Editing an antibody against HypC

The target is HypC, a hydrogenase expression/formation protein from Alphaproteobacteria.

Target sequence: MCMGIPMKVREVGFGYAVCDDRGAERIIDTMLVGEVKQDDWLLVFIDAAREVIAEEDALKIRDALKAVQLAMIGDGNLDHLFADLTNVAPAQSDK

Starting antibody variable domains: VH: QVQLQQPGAELVKPGASVKLSCKASGYIFTGYYMNWVKQRPGQGLEWIGNIAPRNGKTNYNEKFKRKATLTVDTSSSTAYMQLSSLTSDDSAVYYCVRFDLLHSGRSYWGQGTLVTVSA VL: DIVMTQAAPSVSVTPGESVSISCRSSKSLVISVGLIMLYWFLQRPGQSPQLLIYRASNRVSGVPDRFSGSGSGTAFTLRISRVEAEDVGVYYCLQGAQTPPTFGAGTKLELK

The site spans strand residues of HypC, including E11, Y16, V18, E25, I27 and D29, and loop residues, including F14, G15, T30 through E35, and D47. Numbering is sequential along each chain, with no antibody scheme applied. All structures and outcomes here are predictions, untested by experiment. Each candidate is compared with the working design, the best so far, and is carried forward only if it ranks higher.

The first candidate pairs heavy-chain R to S at position 54 with light-chain S to P at position 32, and it ranks lower. Losing the arginine removes a like charge near target R50, but proline, now against target V18, gives up the serine's hydrogen bonds to target E11. Those bonds may matter, though the two edits cannot be separated.

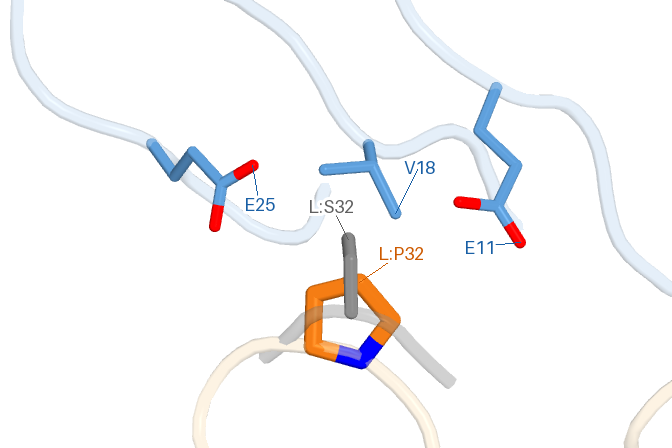
Light-chain S to P at position 32 near target E11, V18 and E25, with the old side chain gray, the new one orange and the target blue. Throughout, dashed lines are the polar contacts of just the one model drawn; the text counts only contacts that most of the models share.

Light-chain P to W at position 101 underperforms badly in silico. The proline, in CDR-L3, rests against target F14. With tryptophan the complex cannot be modelled reliably, so crowding by the larger ring is only a guess.

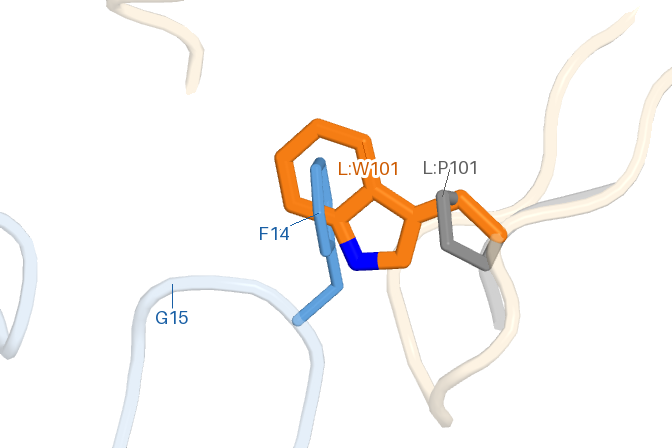
Light-chain P to W at position 101, laid onto the earlier pose, with target F14 and G15.

Light-chain S to R at position 32 ranks about level. Arginine keeps the backbone hydrogen bond to target E11 and adds a salt bridge to target E25. The serine's side-chain bond goes, as do heavy-chain L101 and light-chain G96 contacts with target F14, perhaps cancelling the gain.

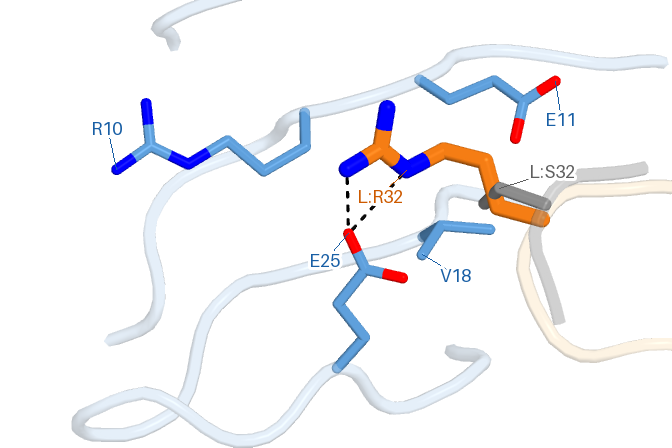
Light-chain S to R at position 32, with target R10, E11, V18 and E25.

Heavy-chain Y to L at position 32 is computed to be neutral. Either side chain only grazes target M31 and L32, so little seems to depend on the ring.

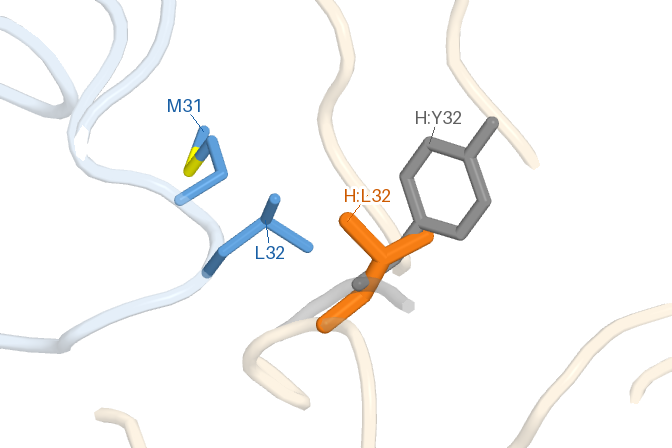
Heavy-chain Y to L at position 32, with target M31 and L32.

Heavy-chain N to S at position 35, together with light-chain T to S at position 99, ranks higher and gives a new working design. The heavy-chain position skims target F14 before and after, while the light-chain one loses its faint contact with target G13 and F14. Elsewhere, heavy-chain Y32, Y33 and R54 settle against target M31, G15 and L32, respectively. Smaller side chains may let the loops seat differently, but neither edit can be credited alone.

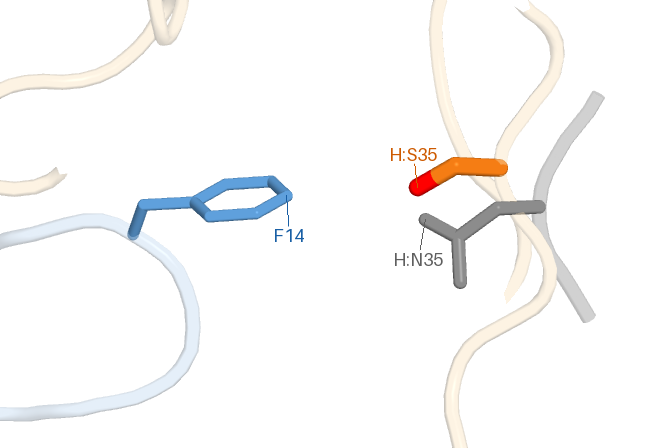
Heavy-chain N to S at position 35, with target F14.

Heavy-chain N to L at position 59 is inferior by the score. Asparagine lies against target E35, whereas leucine finds no lasting contact, and heavy-chain N55 and K57 lose their hydrogen bonds to the target backbone. A polar side chain probably suits this acidic neighbor better.

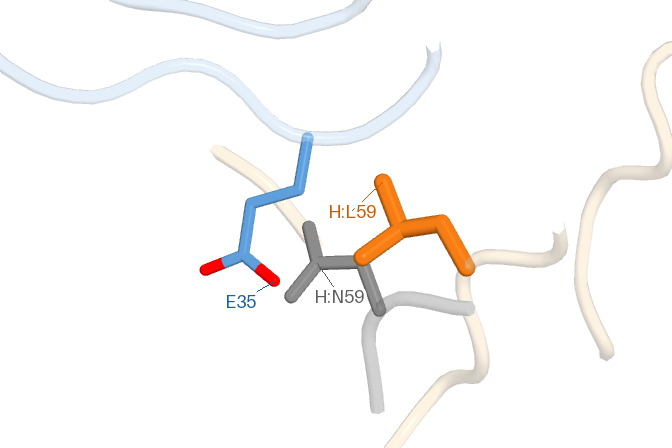
Heavy-chain N to L at position 59, with target E35.

Heavy-chain Y to F at position 33 outperforms the working design in silico and replaces it. Dropping the hydroxyl costs hydrogen bonds to target T30 and G34. However, the ring now meets target F14 as well as G15 and M31, and the residue forms a backbone hydrogen bond with M31. Nonpolar packing appears to be worth more here than the hydroxyl.

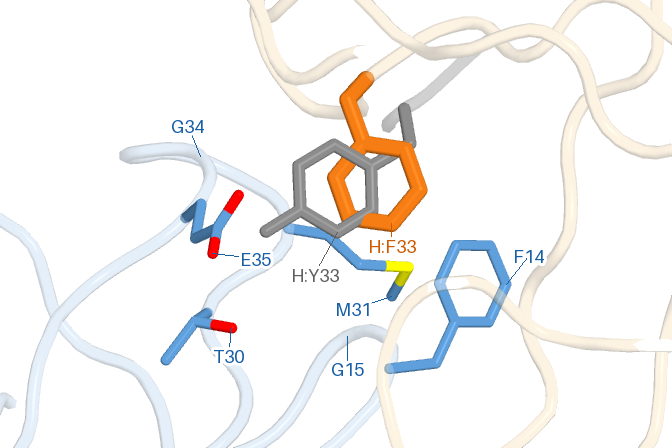
Heavy-chain Y to F at position 33, with target F14, G15, T30, M31, G34 and E35.

Light-chain P to A at position 101 is computed to be strongly unfavorable. Alanine still touches target F14, and heavy-chain D100 leaves target M31, which hardly explains so large a drop.

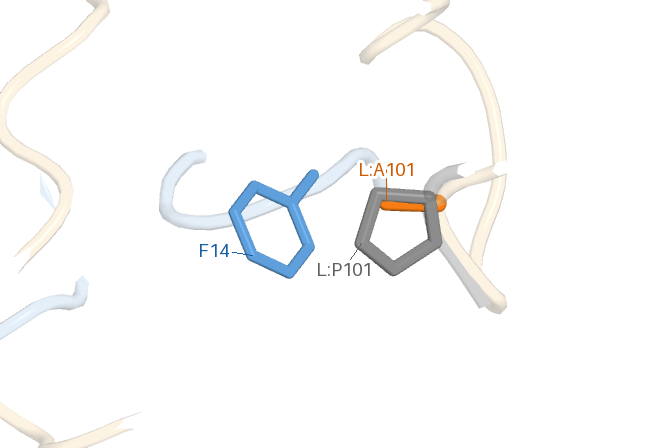
Light-chain P to A at position 101, with target F14.

Light-chain P to Q at position 101 ranks far lower. Glutamine also reaches target F14, but heavy-chain F33 loses that residue and its backbone bond to target M31. Since large, small and polar replacements all fare poorly, proline's rigid ring likely shapes the loop around F14.

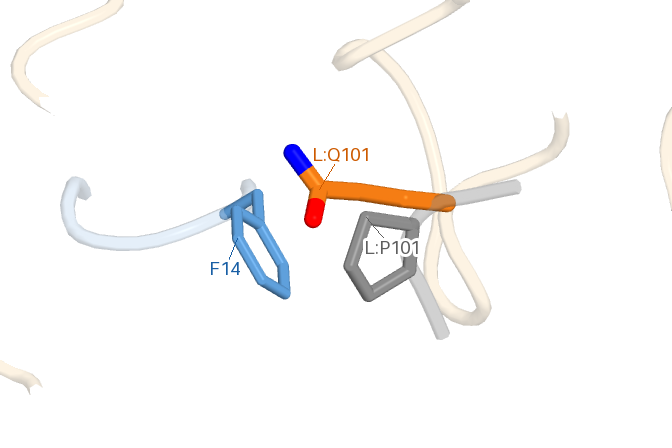
Light-chain P to Q at position 101, with target F14.

Heavy-chain L to N at position 102 is far inferior by the score. This CDR-H3 leucine covers target Y16, I27 and D29. Asparagine keeps only Y16 and bonds to the backbone of target F14, while heavy-chain F33 loses much of its hold. The new hydrogen bond seems poor payment for the lost hydrophobic cover.

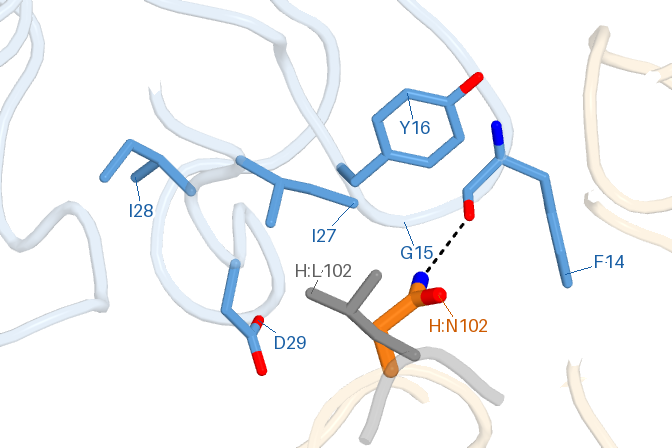
Heavy-chain L to N at position 102, with target F14, G15, Y16, I27, I28 and D29.

Combining heavy-chain N to I at position 55 with heavy-chain K to F at position 57 underperforms in silico. The original CDR-H2 residues hydrogen-bond to the backbone of target V33 and E35, while their replacements merely lean on that loop. Exposed backbone plausibly prefers polar partners, though either edit could be responsible.

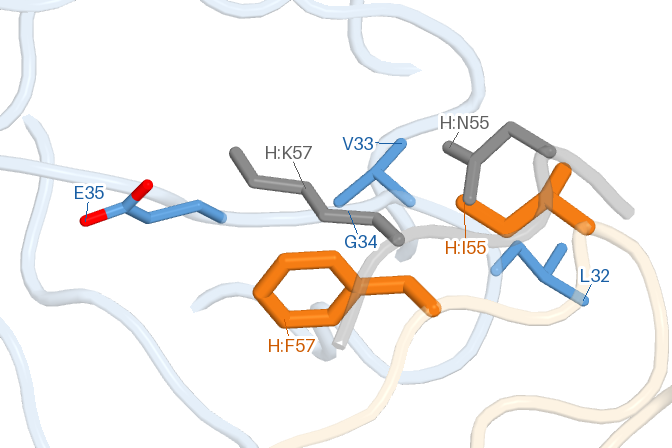
Heavy-chain N to I at position 55 and K to F at position 57, with target L32, V33, G34 and E35.

Heavy-chain L to I at position 101 ranks lower. Leucine touches target F14, but isoleucine makes no consistent contact, and neighboring heavy-chain D100 loses target M31. Branching closer to the backbone may be the wrong shape to reach the ring.

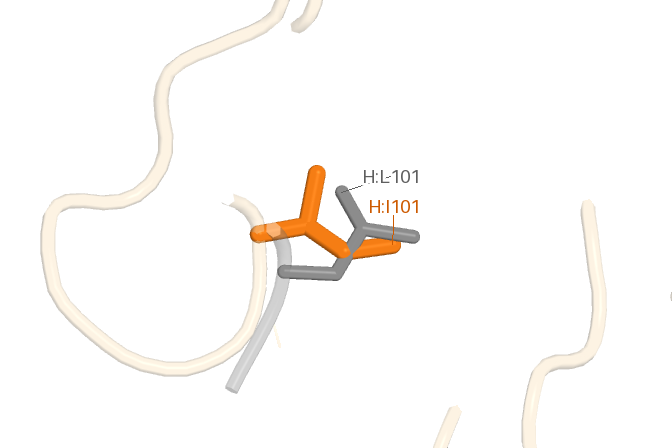
Heavy-chain L to I at position 101, with the old binder laid onto the new pose and no target residue close enough to draw.

Light-chain P to T at position 100 is computed to be favorable and joins the working design. Neither residue engages the target persistently. Yet light-chain Q98 gains a backbone hydrogen bond with target F14, and heavy-chain H103 bonds to target D47, although heavy-chain N59 loses its bond to target E35. Removing this proline may let CDR-L3 adjust.

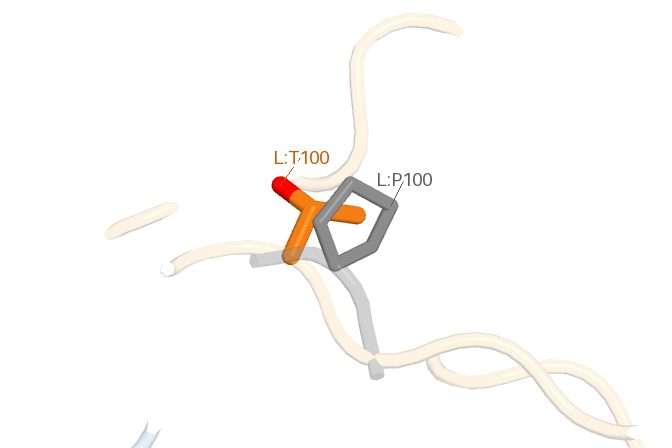
Light-chain P to T at position 100, with no target residue close enough to draw.

Light-chain G to Y at position 96 underperforms by a wide margin in silico. Glycine bonds through its backbone to target F14 and Y16. Tyrosine keeps the Y16 bond but trades the F14 bond for side-chain contact, and heavy-chain L101 loses F14. There is probably no room for such bulk.

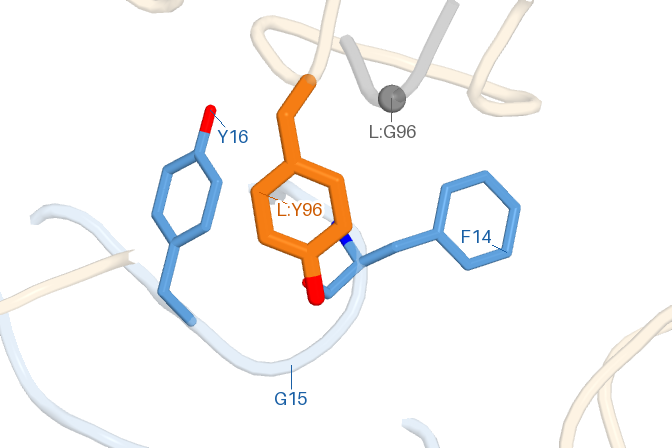
Light-chain G to Y at position 96, with target F14, G15 and Y16.

Heavy-chain H to R at position 103 is about equal by the score. Histidine already hydrogen-bonds to target D47. Arginine makes a salt bridge there and bonds to the backbone of target I27 and D47, but these extra contacts bring no predicted advantage.

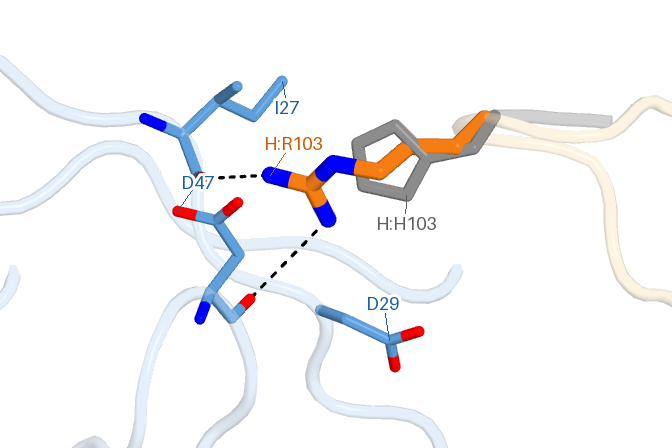
Heavy-chain H to R at position 103, with target I27, D29 and D47.

Light-chain L to V at position 35 leaves the ranking essentially unchanged. Leucine only brushes target I27, and valine falls short of it. Light-chain V33 also loses target V18 and I27, suggesting that this edge of the interface is forgiving.

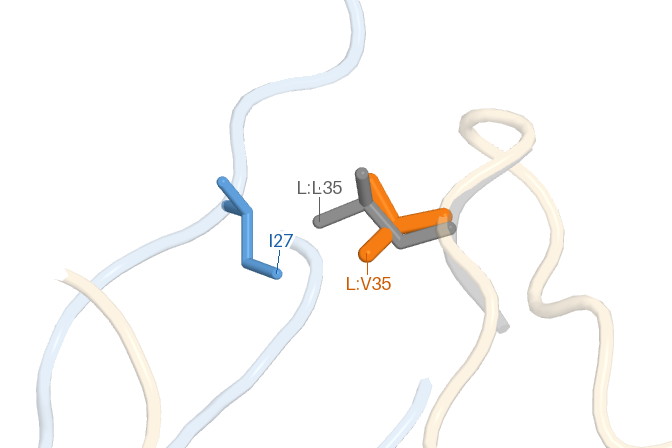
Light-chain L to V at position 35, with target I27.

Light-chain L to I at position 35 performs about the same in silico. Isoleucine sits more firmly against target I27, while heavy-chain H103 loses its bond to target D47. With less contact or more, this position seems to matter little.

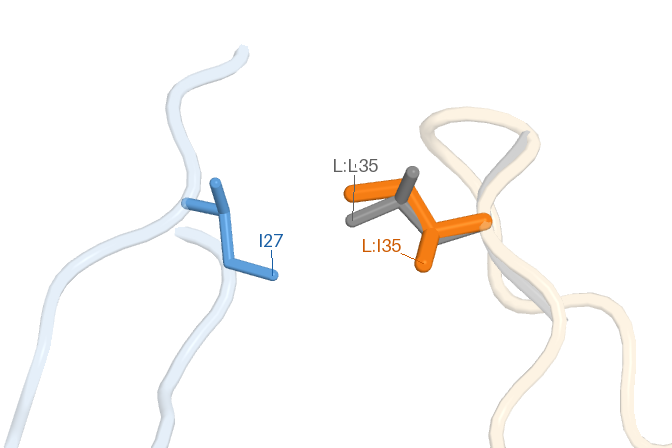
Light-chain L to I at position 35, with target I27.

Light-chain V to S at position 33 is computed to make little difference. Serine keeps valine's contact with target I27, loses target V18 and gains a backbone hydrogen bond to target E25. Light-chain S32 and heavy-chain H103 each give up a hydrogen bond, again without evident cost.

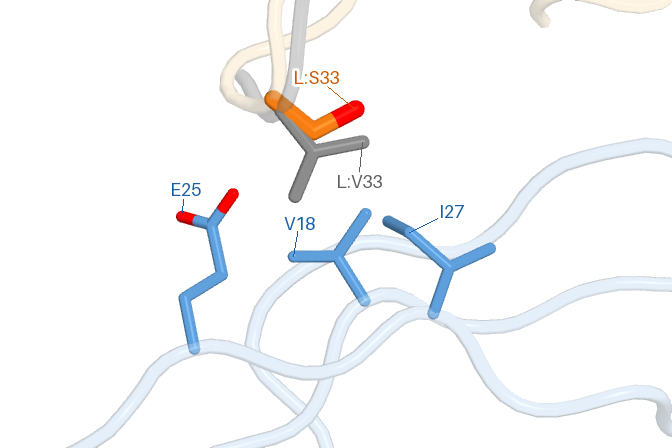
Light-chain V to S at position 33, with target V18, E25 and I27.

The best design overall carries heavy-chain Y to F at position 33 and N to S at position 35, plus light-chain T to S at position 99 and P to T at position 100. It ranks far higher than the start, and its interface is predicted with confidence.

Final sequence: VH: QVQLQQPGAELVKPGASVKLSCKASGYIFTGYFMSWVKQRPGQGLEWIGNIAPRNGKTNYNEKFKRKATLTVDTSSSTAYMQLSSLTSDDSAVYYCVRFDLLHSGRSYWGQGTLVTVSA VL: DIVMTQAAPSVSVTPGESVSISCRSSKSLVISVGLIMLYWFLQRPGQSPQLLIYRASNRVSGVPDRFSGSGSGTAFTLRISRVEAEDVGVYYCLQGAQSTPTFGAGTKLELK

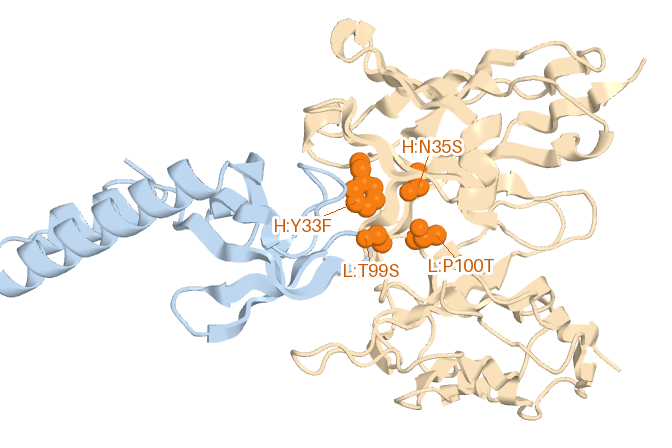
The final complex, with the target pale blue, the binder pale orange and side chains that differ from the start as orange spheres.

The predictions favor a binder that encloses target F14 in nonpolar side chains: heavy-chain F33, W47, F99 and L101, and light-chain P101. Shape counts, with phenylalanine preferred to tyrosine at heavy-chain 33, leucine to isoleucine at heavy-chain 101, and proline to everything tried at light-chain 101. Light-chain G96 and Q98 add backbone hydrogen bonds to F14, while heavy-chain L102 provides hydrophobic cover for target Y16 and I27.

Around that core, the predictions favor polar residues at heavy-chain 55, 57 and 59 facing target V33 through E35, and accept either histidine or arginine at heavy-chain 103 opposite target D47. Light-chain 33 and 35 and heavy-chain 32 tolerate the changes tried, and added salt bridges bring no computed gain. The things to avoid are bulk at light-chain 96, replacing light-chain P101, a polar residue at heavy-chain 102, and hydrophobic substitutes for the polar contacts of CDR-H2.